# Tuning a nanobody against an integron-associated effector binding protein

The target was a bacterial integron-associated effector binding protein domain-containing protein.

Target sequence: MEKEVYILASVRTNNFTDDALQDKIRAVWHTAREKNDGGMLYGIYHDYESDYRGDYTLSVATTSPISDDVIALPQATYTTYITSAPHIFDTWESIWQRESEGSINRAYTIDFERYLEDGRVEIFVAFK

Starting nanobody, numbered sequentially along the chain: EVQLVESGGGLVQAGGSLRLSCVASGITIEYKRMAWYRQPPGNERDWVATILRDDTLYADSVKGRFTVSRDNAKNTLYLQMNSLEPEDTATYYCWDWKQRIWGQGTLVTVSS

The two are predicted to dock like this:
Amino acid sequence: MEKEVYILASVRTNNFTDDALQDKIRAVWHTAREKNDGGMLYGIYHDYESDYRGDYTLSVATTSPISDDVIALPQATYTTYITSAPHIFDTWESIWQRESEGSINRAYTIDFERYLEDGRVEIFVAFK
Amino acid sequence: EVQLVESGGGLVQAGGSLRLSCVASGITIEYKRMAWYRQPPGNERDWVATILRDDTLYADSVKGRFTVSRDNAKNTLYLQMNSLEPEDTATYYCWDWKQRIWGQGTLVTVSS
């Protein structure tokens, strides 16, 4: 796992209140993919206003050092969820549901997705 | 075909109450993330309330006055609006994040 990655594009949004959410997600990934030169892509969730119901920033980053905008991935305790691109939203909704039931105690520091060459997506969720 | 149909709007005096309904067809809304939005005349659409399973979130302007709920057997989302104010005048829409669809809207007019 990389200790730092290079941000290509960012967007501020809210999963519960922003009806442009999917358009914003699509646009930030489109911009990042056009800039990327073959590095592994990460989706980085950071600057949380509160919990999963609050505003957050999504940054799409690459392992290729083609940007001056560097973000360090914290050494933290993570729960890892394995999914794929068509199921990412359903996976996050399942995480939020478990959180609302008290089954997960999230740290709300930095969480991230790693997009693997074989089509898998690894979601790293920081917990206390 | 997935459709959301809002109803229950109308003219009401300030301080009154209305219950809006959003009937879904072509999808099951049980446990899904659903929302109410409103568009005041001549303005942008504003978020009102969201429900995911039993977890609810409200805009500050409606907290304590509005309640979102659903009836899974009727596949219907509700918005109970109490203590209505003239600034609540808007066309109210329900929203489904997964399908990314709006209903046609129902007009609420609150007179002073």
């Amino acid at each position: 796992m990389e200790k730092e990655v290079y941000i290509l594009a960012s967007v501020r949004t809210n999963n519960f209140t922003d009806d442009a959410l999917q358009d914003k997600i699509r646009a930030v990934w489109h911009t990042a993919r056009e800039k990327n030169d073959g590095g592994m892509l990460y989706g980085i969730y950071h600057d949380y206003e509160s919990d999963y119901r609050g505003d957050y920033t999504l940054s799409v980053a690459t392992t290729s050092p083609i940007s001056d905008d560097v973000i360090a991935l914290p050494q933290a305790t993570y729960t890892t969820y394995i999914t794929s691109a068509p199921h990412i939203f359903d996976t996050w909704e399942s995480i939020w549901q478990r959180e609302s039931e008290g089954s997960i105690n999230r740290a709300y520091t930095i969480d991230f997705e790693r997009y693997l060459e074989d089509g898998r997506v690894e979601i790293f969720v920081a917990f206390k | 075909e997935v459709q959301l149909v809002e109803s229950g709007g109308g003219l009401v005096q300030a301080g009154g109450s209305l219950r809006l309904s959003c009937v879904a067809s072509g999808i099951t809304i049980e446990y899904k993330r659903m929302a109410w939005y409103r568009q005041p005349p001549g303005n942008e659409r504003d978020w009102v309330a969201t429900i995911l399973r039993d977890d609810t979130l409200y805009a500050d302007s409606v907290k304590g006055r509005f309640t979102v709920s659903r009836d899974n057997a009727k596949n219907t989302l509700y918005l109970q609006m109490n203590s209505l104010e003239p600034e609540d005048t808007a066309t109210y829409y329900c929203w489904d994040w997964k399908q990314r669809i709006w209903g046609q809207g129902t007009l609420v007019t609150v007179s002073s």

All structures and binding outcomes here were predicted from a model's scoring of the interface, not measured.

1. The first candidate, R33D+D55E+T56V+R100P, was strongly disfavored by the calculation relative to the starting nanobody, the initial baseline. Binder R33, D55 and R100 had formed salt bridges with target E93, R53 and D23, respectively. Afterward the nanobody sat differently: D33 hydrogen-bonded to target S84, and the other new residues made no lasting contact. Losing those charge pairs probably mattered, though no single swap could be blamed.

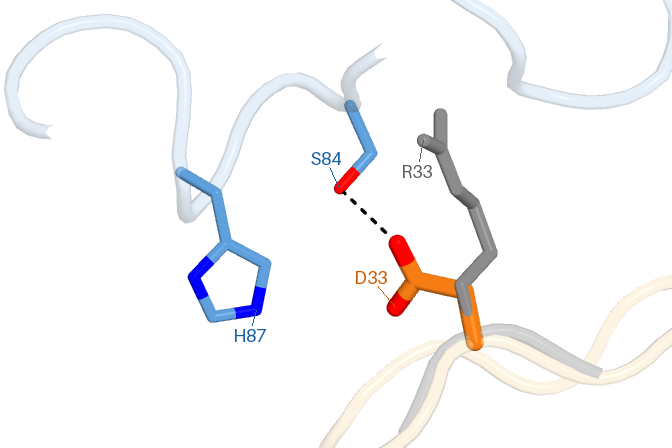
R33D near target S84 and H87, with the old binder laid onto the new pose, the old side chain gray, the new one orange and target residues blue. Only one of the repeated predictions is pictured each time, with dashes for its possible hydrogen bonds; the discussion ignores those that don't recur across predictions.

2. D55S alone was predicted to destabilize the complex severely. The aspartate had hydrogen-bonded to target Y52 and paired with target R53; with serine, the model could not place the nanobody reliably. Serine is shorter and uncharged, suggesting that this spot depended on the carboxylate.

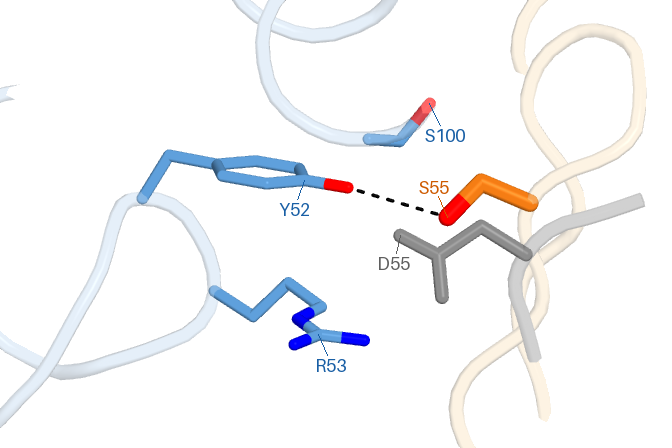
D55S beside target Y52, R53 and S100.

3. W97Y+R100K was inferior by the score. Binder W97 had rested against target F16 and T17. Tyrosine kept F16 and hydrogen-bonded to its backbone but lost T17, while binder W95 lost its packing against target D19. K100 reproduced the arginine's contacts, including the salt bridge to target D23. Reduced packing may have been the cost, but the two swaps were not separated.

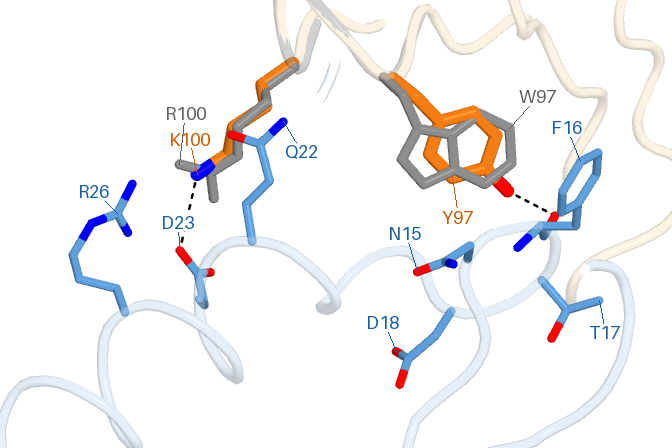
W97Y+R100K with target F16, T17, Q22, D23 and R26.

4. R53Y on the binder was favored by the calculation and entered the baseline. Arginine had simply leaned against Q97 on a target helix, whereas tyrosine both packed there and made a hydrogen bond. A flat aromatic ring may offer the glutamine's amide a better surface than a flexible, charged chain does.

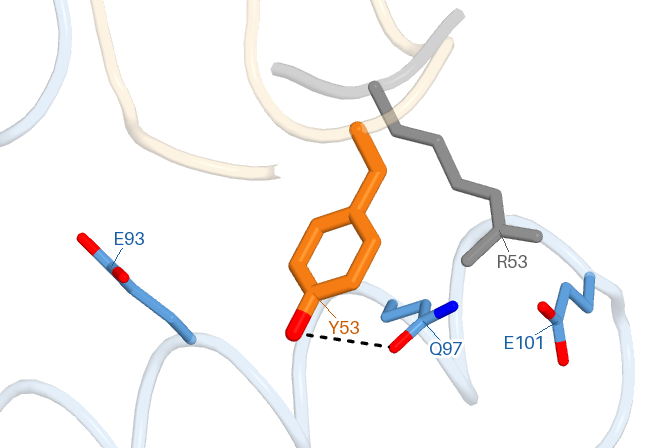
Binder R53Y near target E93, Q97 and E101.

5. With L57F, the candidate was far inferior by the score. The leucine, in CDR2, had nestled against target F16 and R53, and the phenylalanine version had no dependable binding arrangement. Both side chains are hydrophobic, so the ring's size or shape was the likelier problem.

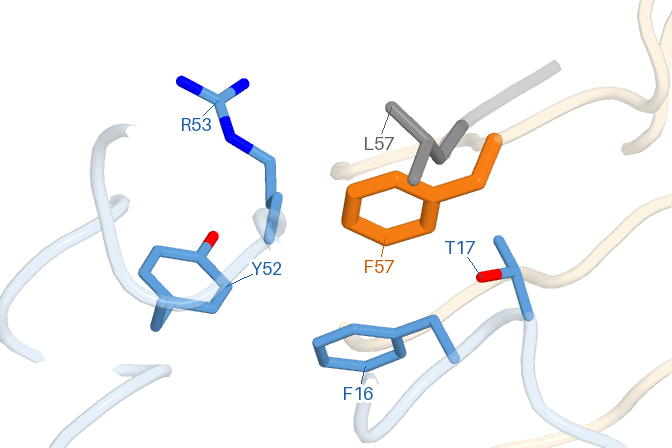
L57F among target F16, T17, Y52 and R53.

6. The calculation heavily disfavored T50L+R100L. Binder T50 had packed against target F16 and hydrogen-bonded to its backbone, while R100 had a hydrogen bond to target Q22 and a salt bridge to D23. Leucine side chains can supply none of those polar interactions, which may explain why no convincing complex emerged.

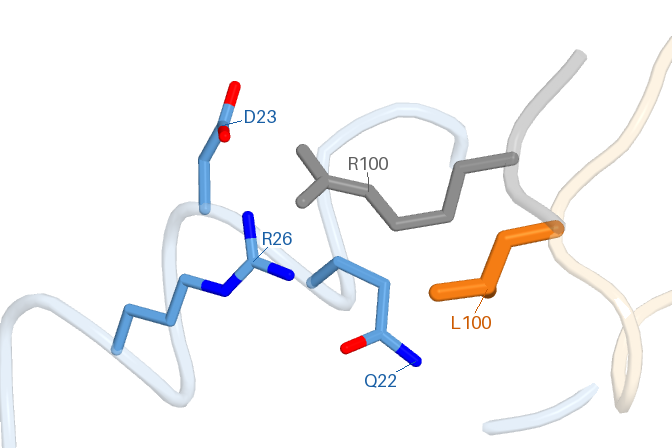
R100L beside target Q22, D23 and R26.

7. D55R+K98R was predicted to destabilize the complex greatly, and the nanobody's placement became uncertain. K98R preserved the positive charge that had paired with target D90. D55R, however, put a positive charge where a negative one had faced target R53. That reversal was the likelier culprit, given the earlier result for D55S.

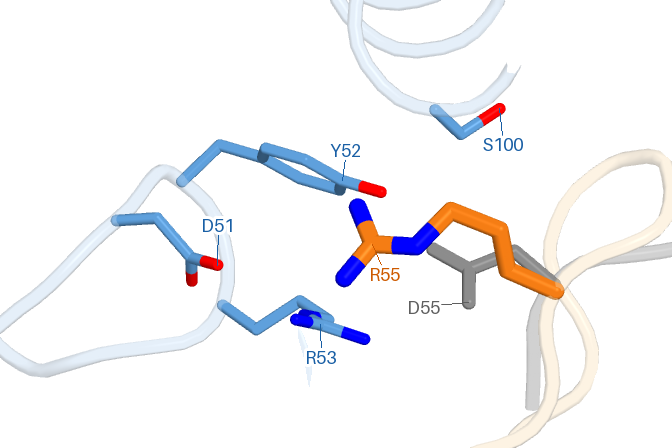
D55R laid onto the earlier design's pose, near target D51, Y52, R53 and S100.

8. L52F+R100Y was predicted to stabilize the complex, and both swaps joined the baseline. Binder F52 kept the leucine's contacts with target F16, E93 and W96 and also reached Q97. In CDR3, R100 had paired with target D23 but sat near the like-charged target R26. Y100 instead lay against target D19, Q22 and D23, hydrogen-bonding to the D19 and D23 backbones and the D23 side chain. Elsewhere, binder R33 gained packing with target F16, while binder L57 eased away from the target. Broader packing and relief of repulsion could both have helped.

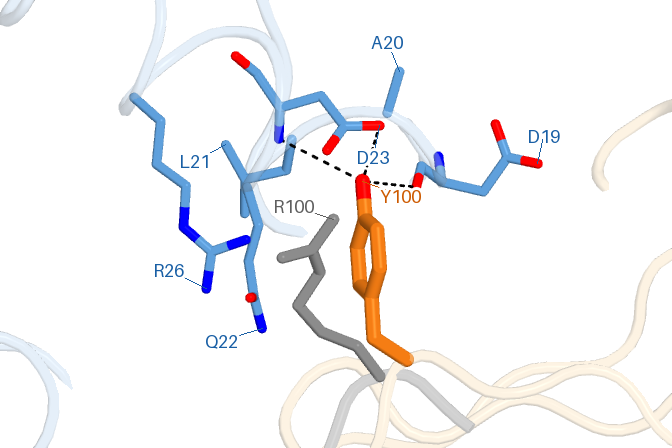
R100Y alongside target D19, Q22, D23 and R26.

9. Y53F+D55Y+W97I+Y100N proved much inferior by the score. Binder F53 still lay against target Q97, but Y55 abandoned target Y52 and R53 for target S100. In CDR3, I97 packed only on F16, where tryptophan had also covered target T17, D18 and L21, and N100 lost the tyrosine's hydrogen bonds. New contacts elsewhere apparently did not compensate.

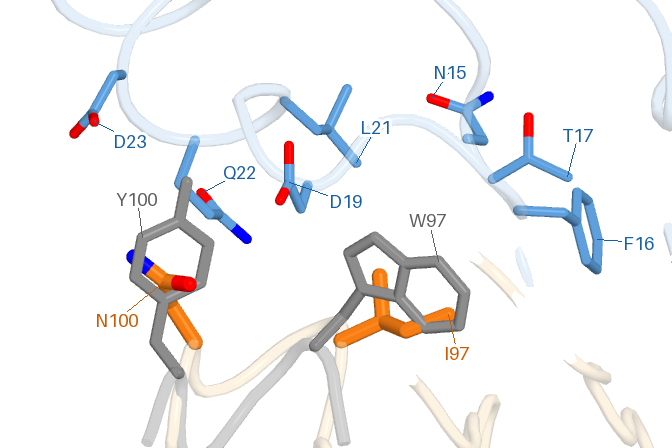
W97I+Y100N with target F16, T17, D19, L21, Q22 and D23.

10. T50N+D55S+W95E+W97I was sharply disfavored by the calculation, with no trustworthy placement. It repeated D55S, already damaging alone, and altered three residues that had gripped the target loop around F16 and D19. W95E also introduced an acid where tryptophan had covered target D19, plausibly adding repulsion.

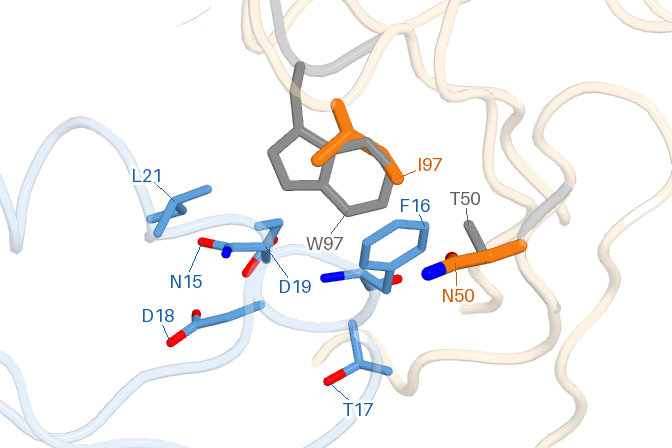
W97I+T50N laid onto the earlier design's pose, by target F16, T17, D18, D19 and L21.

11. The single swap L57R was predicted to destabilize the complex substantially. In this baseline the leucine only grazed target F16, T17 and R53, yet arginine left the binding arrangement unresolved. Lost contacts hardly explained so large an effect. As with phenylalanine, a bigger side chain may not have fitted, and this one could also have repelled target R53.

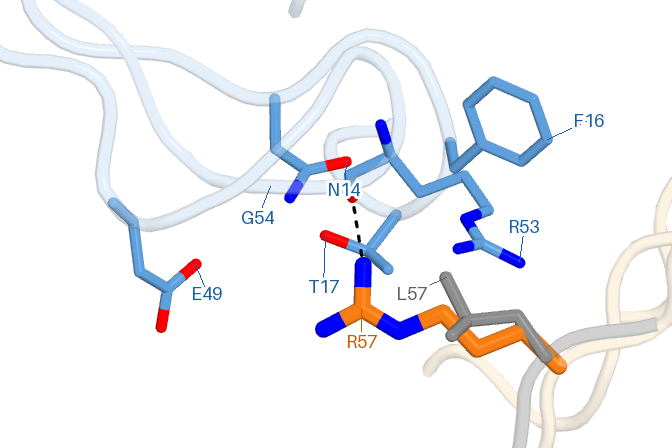
L57R near target F16, T17, E49 and R53.

12. Y53R, a return to the original residue, was inferior by the score. Arginine packed against target Q97 and made a hydrogen bond that tyrosine lacked in this baseline, so that bond was unlikely to explain tyrosine's advantage. The cost may have been indirect: binder F52 lost contact with target Q97, and Y100 lost its bond to the target D19 backbone.

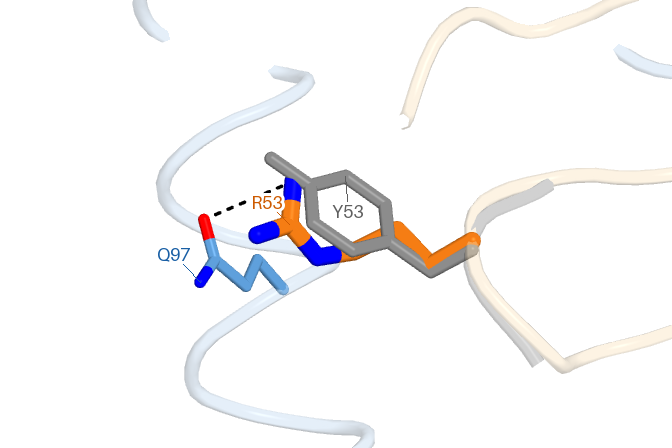
Binder Y53R beside target Q97.

13. For R33H+T50M+Y53F+W95Y, the prediction was a greatly destabilized complex, and the model settled on no clear arrangement. Binder R33 had tied two target regions together, touching N15 and F16 in the loop and E93 and W96 on a helix. Histidine is shorter and mostly neutral, and methionine lacks the hydroxyl of T50. Either loss could have hurt, but the four swaps could not be disentangled.

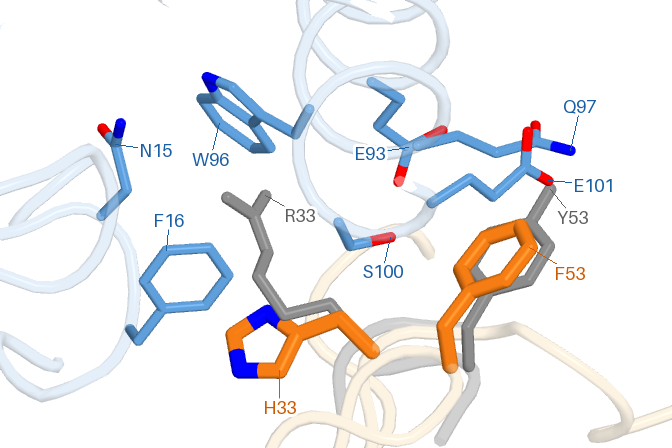
R33H+Y53F with target N15, F16, E93, W96 and Q97.

14. Y53Q+D55V+L57Q+Y100S came out far inferior by the score. The two glutamines made much the same contacts as their predecessors. V55, though, merely brushed target Y52, R53 and S100, and the binder's new serine replaced tyrosine's broad contact with a hydrogen bond to target Q22. The losses at binder positions 55 and 100 seemed the likeliest causes.

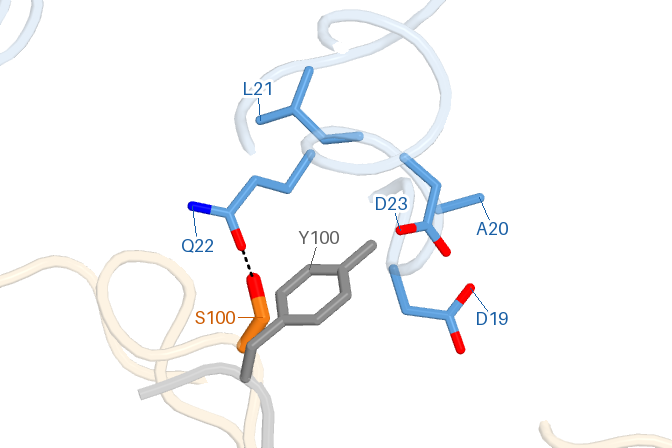
Binder Y100S facing target D19, A20, L21, Q22 and D23.

15. The calculation strongly disfavored F52G+Y53R+K98H+Y100S, and its binding geometry was unreliable. Glycine removed the ring that had met target F16, E93, W96 and Q97, histidine was a poor substitute for the lysine paired with target D90, and serine removed another ring. Several losses probably added up.

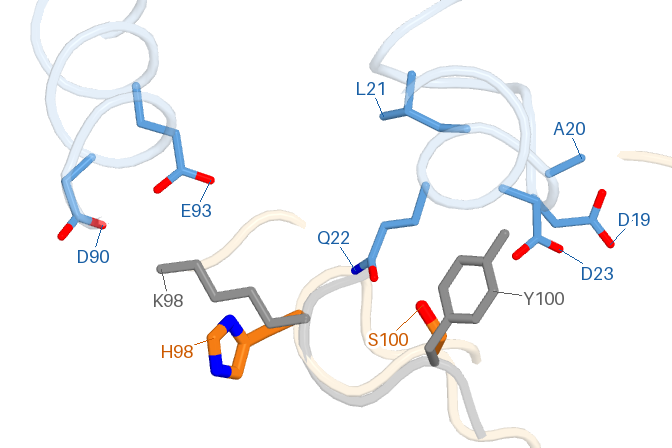
Y100S+K98H laid onto the earlier design's pose, near target D19, Q22, D23, D90 and E93.

16. K32S+Y53R+D54T+W97Y was favored by the calculation and became the baseline. Binder positions 32 and 54 had no consistent target contact before or after. Binder R53 added a hydrogen bond to target Q97, while F52 stopped packing there. Y97 gave up tryptophan's wider coverage of the loop but still lay against target F16 and hydrogen-bonded to its backbone, and the backbones of Y97 and K98 bonded to target Q22. The contacts did not clearly explain the gain, since Y53R had lost alone and W97Y had lost alongside R100K. The changed surroundings may have mattered.

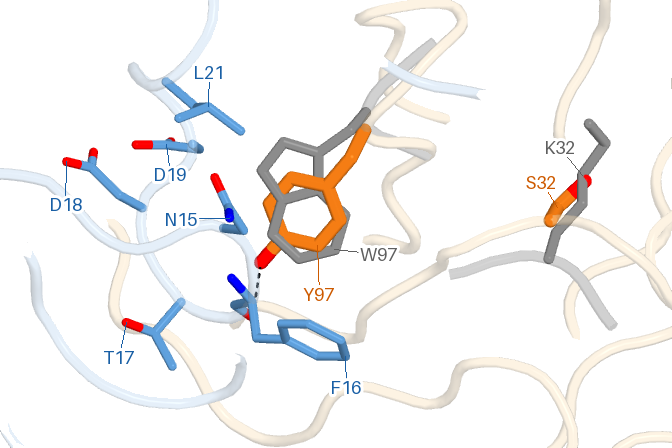
W97Y+K32S with target N15, F16, T17, D18, D19 and L21.

Candidate 16 was the best overall and far superior to the start by the score. It carried K32S+L52F+D54T+W97Y+R100Y, with binder position 53 back at its original arginine.

Final sequence: EVQLVESGGGLVQAGGSLRLSCVASGITIEYSRMAWYRQPPGNERDWVATIFRTDTLYADSVKGRFTVSRDNAKNTLYLQMNSLEPEDTATYYCWDYKQYIWGQGTLVTVSS

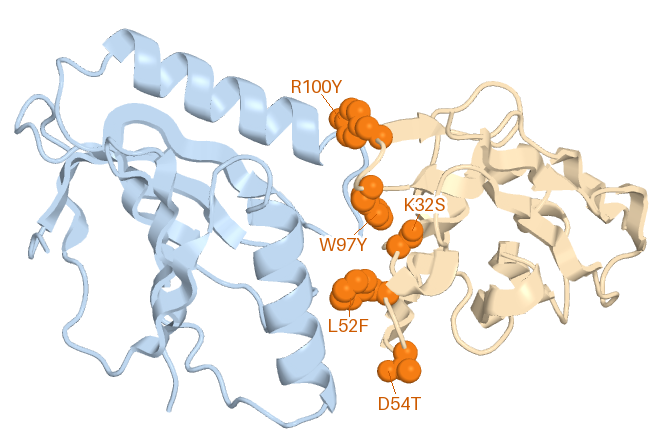
The whole final complex, with the target pale blue, the binder pale orange and side chains that differ from the start as orange spheres.

For this target, the predictions favored a binder that held the loop from N15 to D19 while reaching the nearby helices. Binder Y37, W47, T50 and Y97 hydrogen-bonded to that loop's backbone, and W95 and W102 covered target D19. The best designs had a hydrophobic ring at binder position 52, tryptophan or tyrosine at 97, and at 100 a tyrosine that could both pack and hydrogen-bond without placing a positive charge near target R26. At binder position 53, tyrosine beat arginine in direct comparisons, although the best design accommodated arginine.

The predictions also favored keeping three charge pairs: binder R33 with target E93, binder K98 with target D90, and binder D55 with target R53. Only D55 was tested alone, and every candidate that replaced it fell far behind. The calculation disfavored larger side chains at binder position 57, as well as combinations that replaced T50 or traded the rings at 52, 97 or 100 for small or nonaromatic side chains.